Client: The target is a fibronectin type III domain-containing protein from Cellulosimicrobium, possibly just one domain of it: QLKVLGKPEAPATPQVLEVRSKTVVLTWDPPNNNGADITGYTVRSQNGYEKACGTTTCTLDGLTNNVEYTFTVYATNAVGDGPASPASAVARPDEKPDPPAAPTLEFGDTSLT

The starting design is a 90-residue minibinder: LNVKRIIEMMKKMNNYQFYRRMKKLLKPYVKRKRRENGEEGEESDDEAITRVIENFTEMRDEMERQKKKGEKGFSEKELERKLREIIKEL

The two are predicted to dock like this:
Amino acid sequence: QLKVLGKPEAPATPQVLEVRSKTVVLTWDPPNNNGADITGYTVRSQNGYEKACGTTTCTLDGLTNNVEYTFTVYATNAVGDGPASPASAVARPDEKPDPPAAPTLEFGDTSLT
Amino acid sequence: LNVKRIIEMMKKMNNYQFYRRMKKLLKPYVKRKRRENGEEGEESDDEAITRVIENFTEMRDEMERQKKKGEKGFSEKELERKLREIIKEL
């Protein structure tokens, strides 16, 4: 039987890694390429933002602070563009977002025993 | 900074796990180097860390493409050297 090349599969849900002023860092794992190497990814938001990404971790800049975004990603190979992933969690860039350092690792529970 | 540990993480973790673990490893190193060099801005530190992790991810993706084509990937020593070069860019 002949091998059939296809467009890439949809990536799994992309994960929000960082939210900064005007910026979100997004990551996903590579989807099944269906026989042809993936040449790139496109991230889209619900409000028309679009960015080409060359790898599976991508810094999305040029966003508007205080706007809530969800993102989808699709992969492209020589056959064409695959279907978009499910939408990410909501991310809202802000002037001073700083993720908290590991607050769930405090020893407050263990210090009482 | 232990590049052999980073290689093990690259082999075992998905991209989300890898990014979060690498950020914890790199953040104190980058803050110390940038303080010593007189660089400014926390945004610049976080951007530098993200860029380094993107380079690691691109290298891992390339290794996987080479495996699927039946090509030999990087030797472990070559991988260590490339990782050290990327870290020097911090």

How does it sit on the target?

Consultant: It is a helical design with no reliable placement on the target, so we cannot assign it contacts. Every structure and outcome we discuss is computed, and none comes from a binding measurement.

Client: Each round makes replacements in the parent sequence, meaning the best binder so far. Round 1 is N14D/Y16W, in a loop and helix 2.

Consultant: Predicted affinity falls. The binder still has no definite position, so contacts cannot explain the effect of the added charge and larger ring. The parent sequence stays.

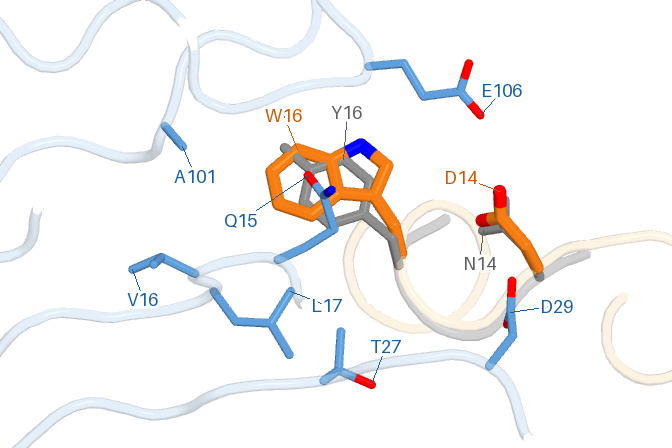
N14D/Y16W near target Q15, L17, T27 and D29, with old side chains gray, new ones orange and target residues blue. Here and below, any dashes link polar atoms that lie close in one sampled model; some don't hold up in repeat predictions, and the text doesn't count them.

Client: Round 2 is N15S/T50V, in helices 2 and 3, neither with a known partner.

Consultant: This is inferior by the score and is dropped. An amide shrinks to serine and a threonine loses its hydroxyl, but with the placement unresolved, the cause is unclear.

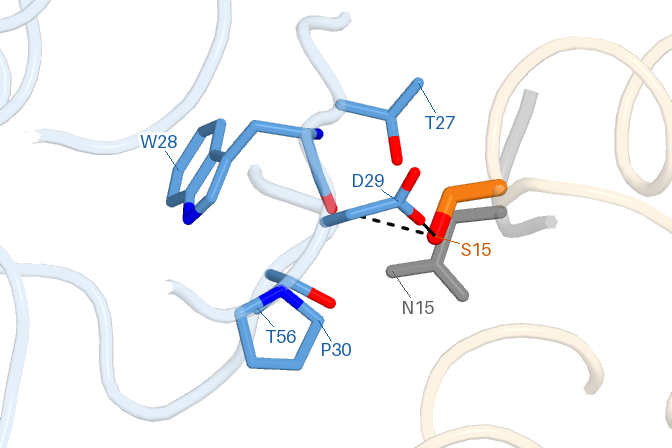
N15S beside target W28, D29 and T56.

Client: What about round 3, Y16N/K24W, both in helix 2?

Consultant: The pair is predicted to impair binding. No dependable interface emerges to say why, and we keep the starting design.

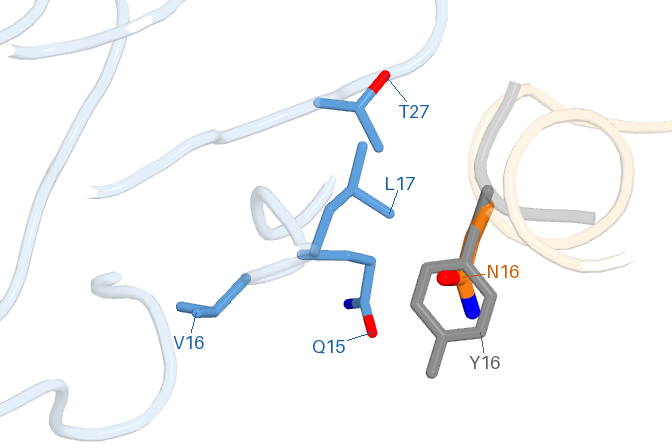
Y16N near target Q15, L17 and T27.

Client: Round 4 is V3E/E58L, in helices 1 and 3, again without established contacts.

Consultant: Predicted affinity rises, and this becomes the parent sequence. The binder now takes a defined position, with L58 against target T55 and E3 making no lasting contact. Leucine may suit the threonine's methyl group better than glutamate does, though either replacement could be responsible.

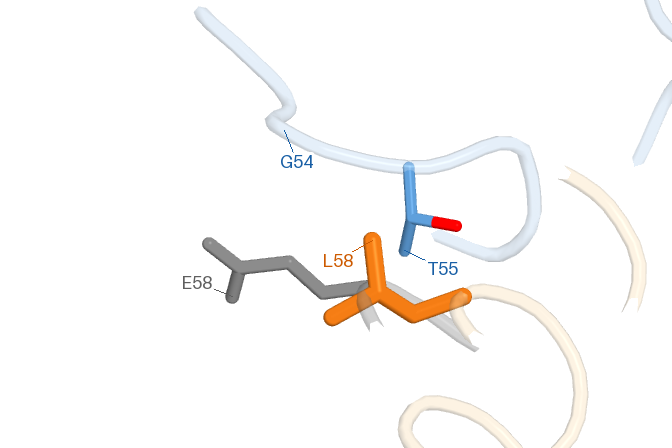
E58L beside target G54 and T55.

Client: Round 5 is N15D/T57S. Binder N15 rests on target T27 and hydrogen-bonds to target D29, T56 and the W28 backbone. Binder T57, in helix 3, touches target T56 and hydrogen-bonds to the target's own T57.

Consultant: Predicted affinity falls sharply, so neither is kept. The placement becomes uncertain again. Aspartate lacks the amide's hydrogen-bond donor and brings negative charge near target D29, while serine loses a packing methyl. Either could matter.

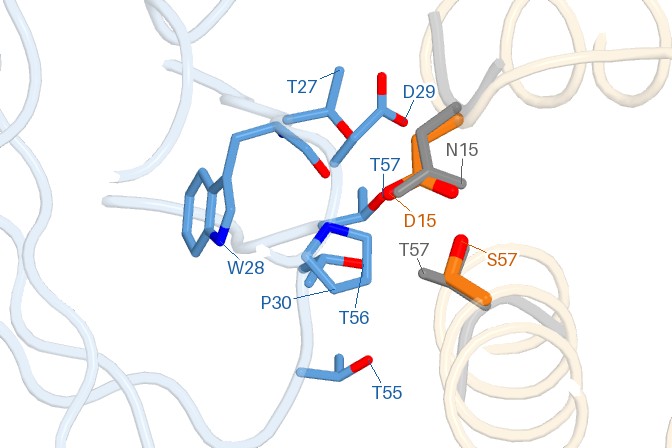
N15D/T57S laid onto the earlier pose, near target W28, D29, T56 and T57.

Client: Round 6 is Y19E/R21M, in helix 2. Binder Y19 lies against target L17 and E18 and hydrogen-bonds to the latter. Binder R21 has no regular partner.

Consultant: It is far inferior by the score and is discarded. No clear binding position survives. Plausibly, glutamate gives up the ring's packing and repels target E18.

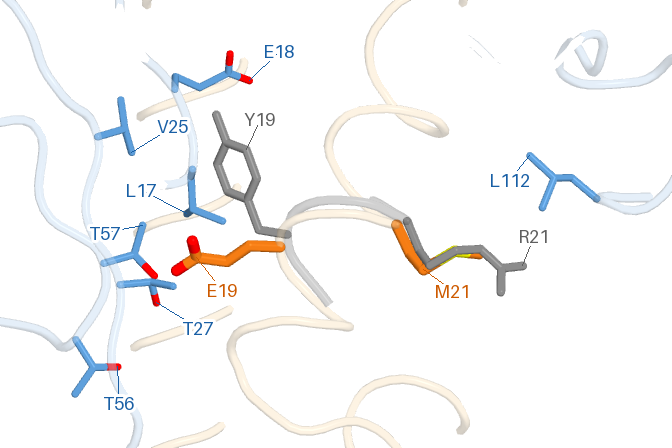
Y19E/R21M overlaid on the earlier pose, with target L17, E18 and V25.

Client: Round 7 is Y19P/D61E. Besides that tyrosine, it changes a helix 3 aspartate that hydrogen-bonds to target T55 and T56.

Consultant: This is predicted to impair binding severely, and the parent sequence stands. The variant cannot be placed reliably. Proline removes the ring and may distort helix 2, while the longer glutamate may overshoot the threonines.

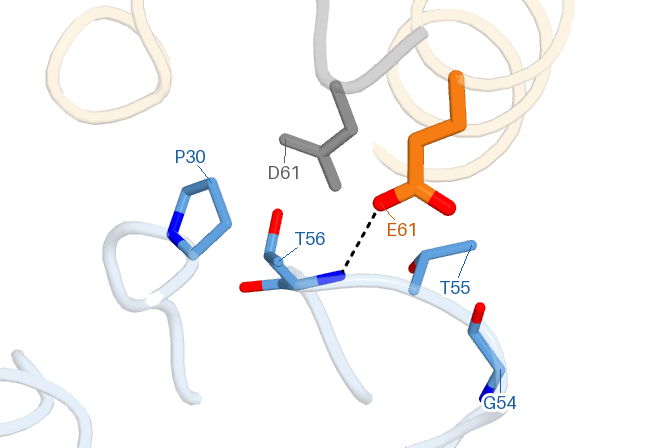
D61E near target P30, T55 and T56.

Client: Round 8 is F56I/K77E, in helices 3 and 4. Neither residue consistently touches the target.

Consultant: Predicted affinity rises greatly, and both are carried forward. The new residues make no steady contact either. Elsewhere, binder Y16 takes over from N15 in packing against target T27, and the backbone of binder L58 hydrogen-bonds to target T55. An indirect effect through helix packing or charge is possible, but the contacts do not establish one.

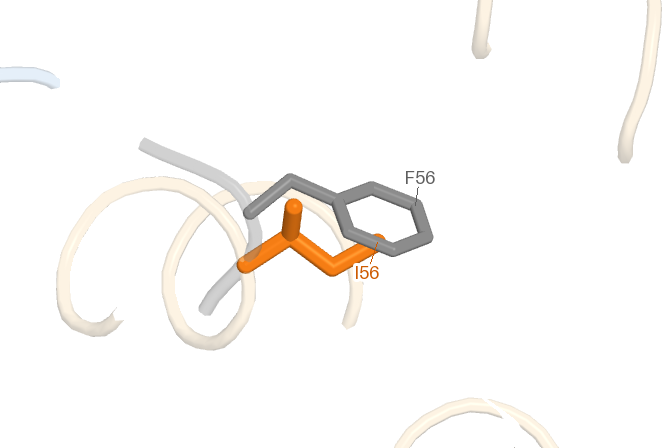
F56I, with no target residue near enough to draw.

Client: Round 9 is D45E/R60K, both in helix 3 and without stable target contacts.

Consultant: The variant is superior by the score and becomes the parent sequence. Both replacements preserve charge, and neither engages the target. Binder D61 gains packing on target P30, while binder L58 and D61 lose their hydrogen bonds to target T55. That exchange does not obviously explain the gain.

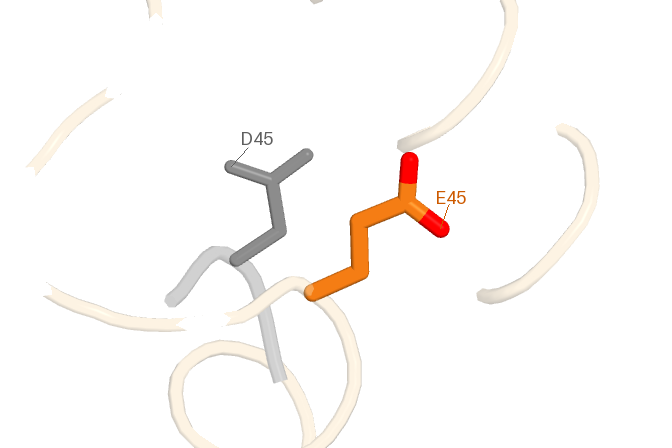
D45E, with no target residue within drawing range.

Client: Round 10 is Y19L/E54A. Binder Y19 now touches target L17, E18 and T57. Binder E54, in helix 3, lies on target T57 and hydrogen-bonds to the side chain and backbone of target T59.

Consultant: Predicted affinity falls steeply, and the pair is rejected. The binder loses its defined position. Neither new side chain can hydrogen-bond, so two polar anchors probably go at once.

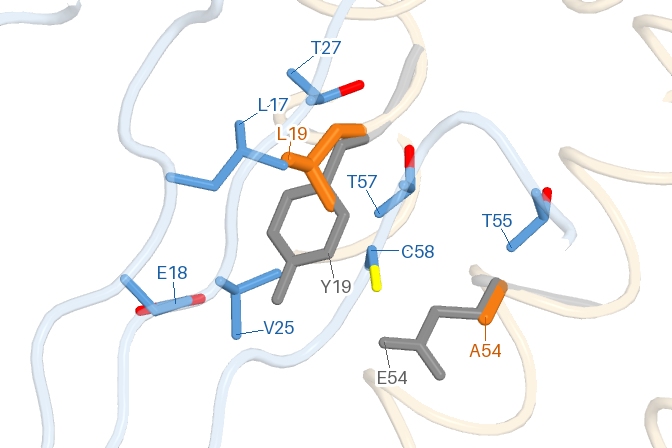
Y19L/E54A superimposed on the earlier pose, near target L17, E18 and T57.

Client: Round 11 is N15P/T57S. Binder N15 still bonds to target W28, D29 and T56, and binder T57 leans on target T57.

Consultant: By the score it is far inferior, so we leave it. P15 touches target D29 and T56 without hydrogen bonds, and S57 shifts to target T55. Binder D61 loses its hold on target P30 and T56, and binder K23 approaches the like-charged target R20. Losing the asparagine's bonds may let the interface slip, although serine could contribute.

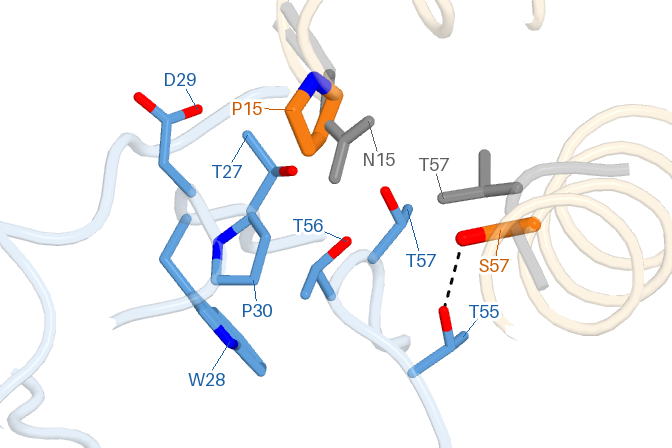
N15P/T57S with target W28, D29, T55, T56 and T57.

Client: Round 12 is R20W/E47Q. Binder R20, in helix 2, grazes target L17, and binder E47, in helix 3, grazes the target's R20.

Consultant: Predicted affinity is about unchanged, and the parent sequence stays. W20 settles against target L17 and E18, while Q47 remains marginal. Binder K23 again nears target R20, which might offset the packing. A larger contact need not bring a predicted gain.

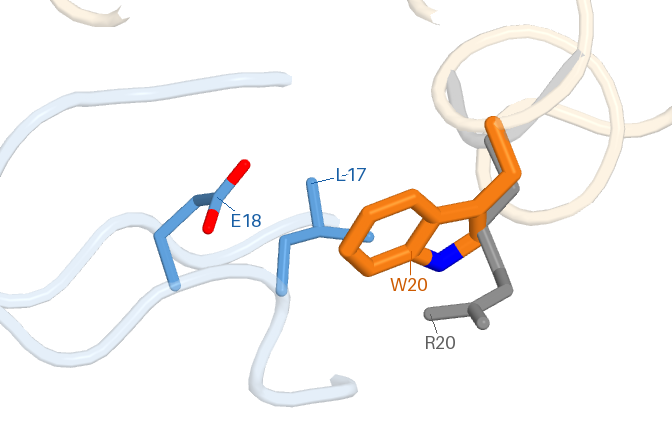
R20W beside target L17 and E18.

Client: Round 13 is N14G/T50A. Binder N14 only brushes target D29, whereas binder T50 hydrogen-bonds to target R20 and rests on target V25.

Consultant: Together they are predicted to impair binding greatly and are not kept. G14 still brushes target D29, but A50 has only faint contact with target R20 and T59. Binder D46 also nears the like-charged target E18. Threonine's hydroxyl and methyl seem suited to this mixed polar and nonpolar patch, though glycine may also loosen the loop.

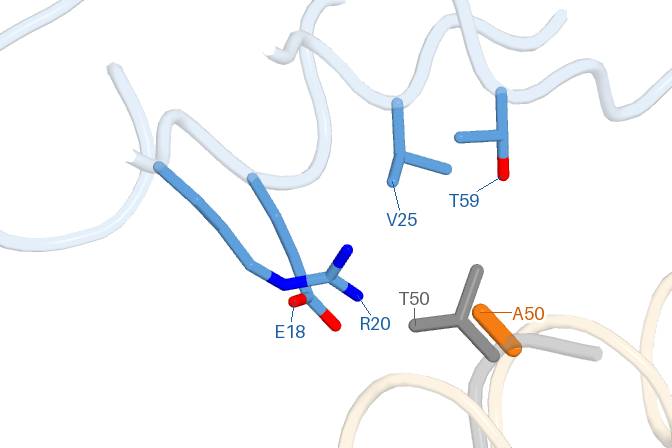
T50A among target E18, R20, V25 and T59.

Client: Round 14 is T57A/L58E. Binder T57 sits against target T57, and binder L58 now just skims target G54 and T55.

Consultant: There is a large fall in predicted affinity, so the parent sequence holds. Both new residues make only glancing contact. Binder Y19 loses its grip on target E18, and the backbone of binder D46 loses its bond to target R20. Reduced packing or added charge may shift the binder enough to disturb these distant contacts.

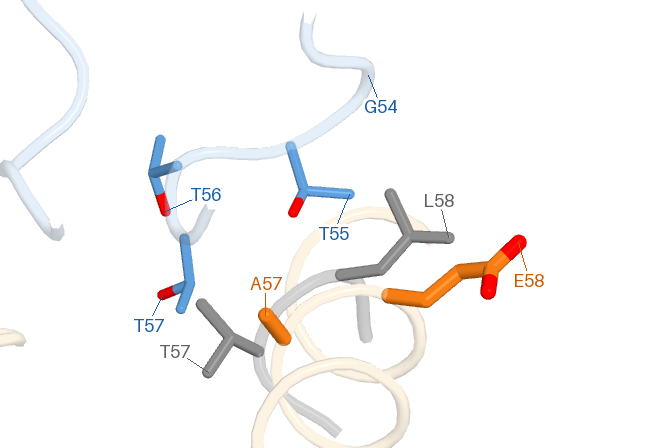
T57A/L58E facing target G54, T55, T56 and T57.

Client: Round 15 is Y19W/K24R. The tyrosine has its packing and its bond to target E18, while binder K24 has no steady partner.

Consultant: This one is far inferior by the score and is set aside. W19 retains only target L17. Binder D46, T50 and E54 lose contacts with target R20, V25 and the T59 backbone, respectively. An aromatic ring alone appears insufficient, and tyrosine's size and hydroxyl may both matter.

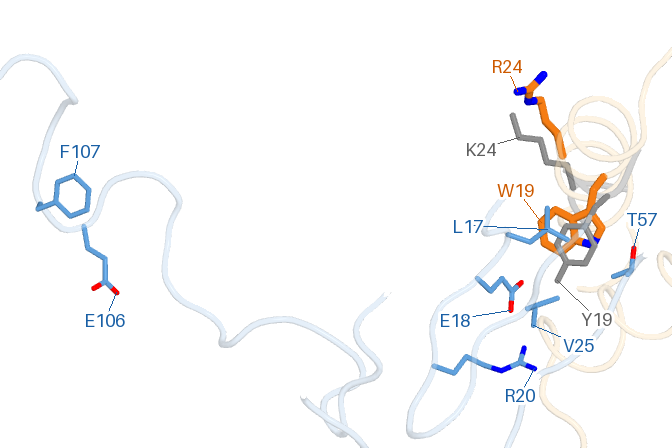
Y19W/K24R near target L17, E18, R20 and V25.

Client: Round 16 is Y19M/R65E, changing the same tyrosine and a helix 3 arginine that forms a salt bridge with target D37.

Consultant: Predicted affinity falls, and neither is adopted. M19 keeps only target L17, which binder K23 now also engages. E65 hydrogen-bonds to target N33 but puts negative charge beside target D37. The lost tyrosine contacts and the repulsion are both plausible costs.

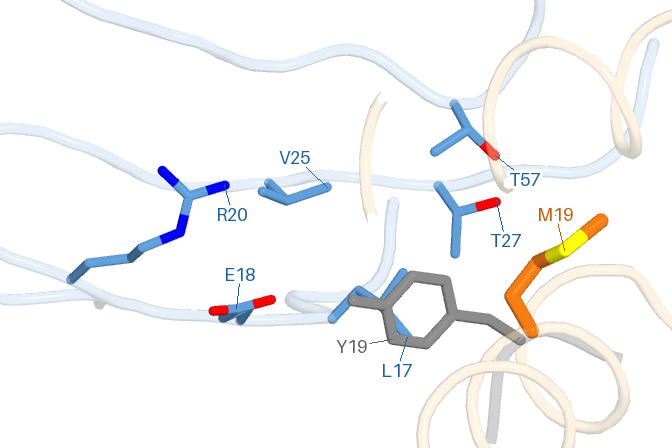
Y19M with target L17, E18 and T57.

Client: Round 17 is N15P/E54M. The asparagine bonds to target W28, D29 and T56, and the glutamate to target T59.

Consultant: The pair is predicted to impair binding heavily and is dropped. No trustworthy placement remains, probably because neither proline nor methionine can reproduce those hydrogen bonds.

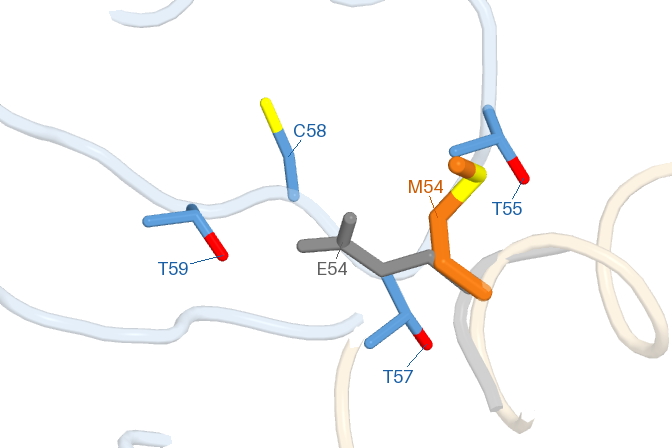
E54M laid onto the earlier pose, beside target T57, C58 and T59.

Client: Round 18 is Y16F/L58N. Binder Y16 lies across target Q15, L17 and T27, and binder L58 lightly touches target G54 and T55.

Consultant: The two designs are roughly level by the score, so the parent sequence remains. F16 and N58 keep the same contacts. This suggests that position 16 needs no hydroxyl and that leucine is not essential at 58 in this background.

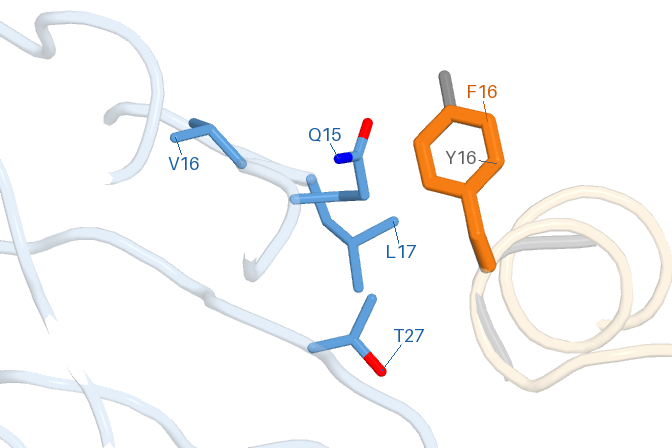
Y16F against target Q15, L17 and T27.

Client: Round 19 is R20E/R65Q. Binder R20 brushes target L17, and binder R65 pairs with target D37.

Consultant: Predicted affinity hardly moves, and we keep the parent sequence. E20 still brushes target L17. Q65 rests on target D37 and hydrogen-bonds to the target I38 backbone, while binder L58 and D61 regain bonds to target T55. These may compensate for the lost salt bridge.

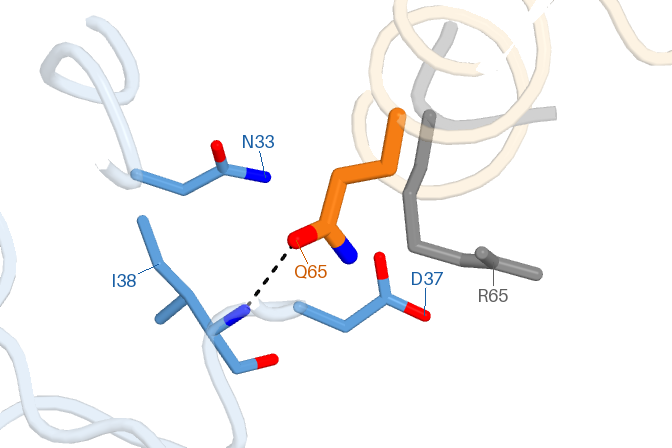
R65Q near target N33, D37 and I38.

Client: Which design is best overall?

Consultant: The one from round 9, far superior to the start by the score and with a confidently modelled interface. It carries V3E/D45E/F56I/E58L/R60K/K77E: LNEKRIIEMMKKMNNYQFYRRMKKLLKPYVKRKRRENGEEGEESEDEAITRVIENITLMKDEMERQKKKGEKGFSEEELERKLREIIKEL

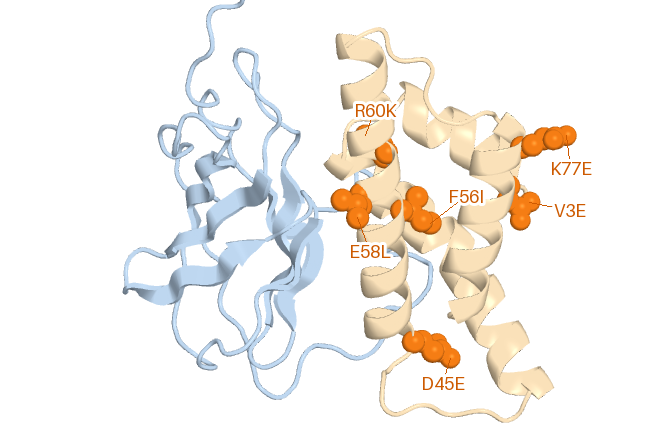
The final complex, with the target pale blue, the binder pale orange and side chains that differ from the start as orange spheres.

Client: What does this target want from a binder?

Consultant: The predictions favor helices 2 and 3 lying across the target's strands and neighboring loops. Replacements came in pairs, so individual preferences are inferences.

On helix 2, they favor asparagine at 15 for hydrogen bonds to target W28, D29 and T56, and tyrosine or phenylalanine at 16 over target Q15, L17 and T27. Tyrosine at 19 both packs and bonds to target E18, which also forms a salt bridge with binder K23.

On helix 3, they favor threonine at 50 for target R20 and V25, glutamate at 54 for target T59, threonine at 57 for target T57, and aspartate at 61 for target P30 and T56. The backbone of binder D46 also holds target R20. Binder R65 and K69 pair with target D37, though glutamine appears tolerated at 65.

The predicted gains come from positions at the edge of the interface or outside it, so the predictions favor varying those while preserving the central contacts. They argue against proline at 15 or 19, other substitutes for Y19, trimming the threonines at 50 and 57, nonpolar residues at 54, and acidic side chains facing target E18, D29 or D37.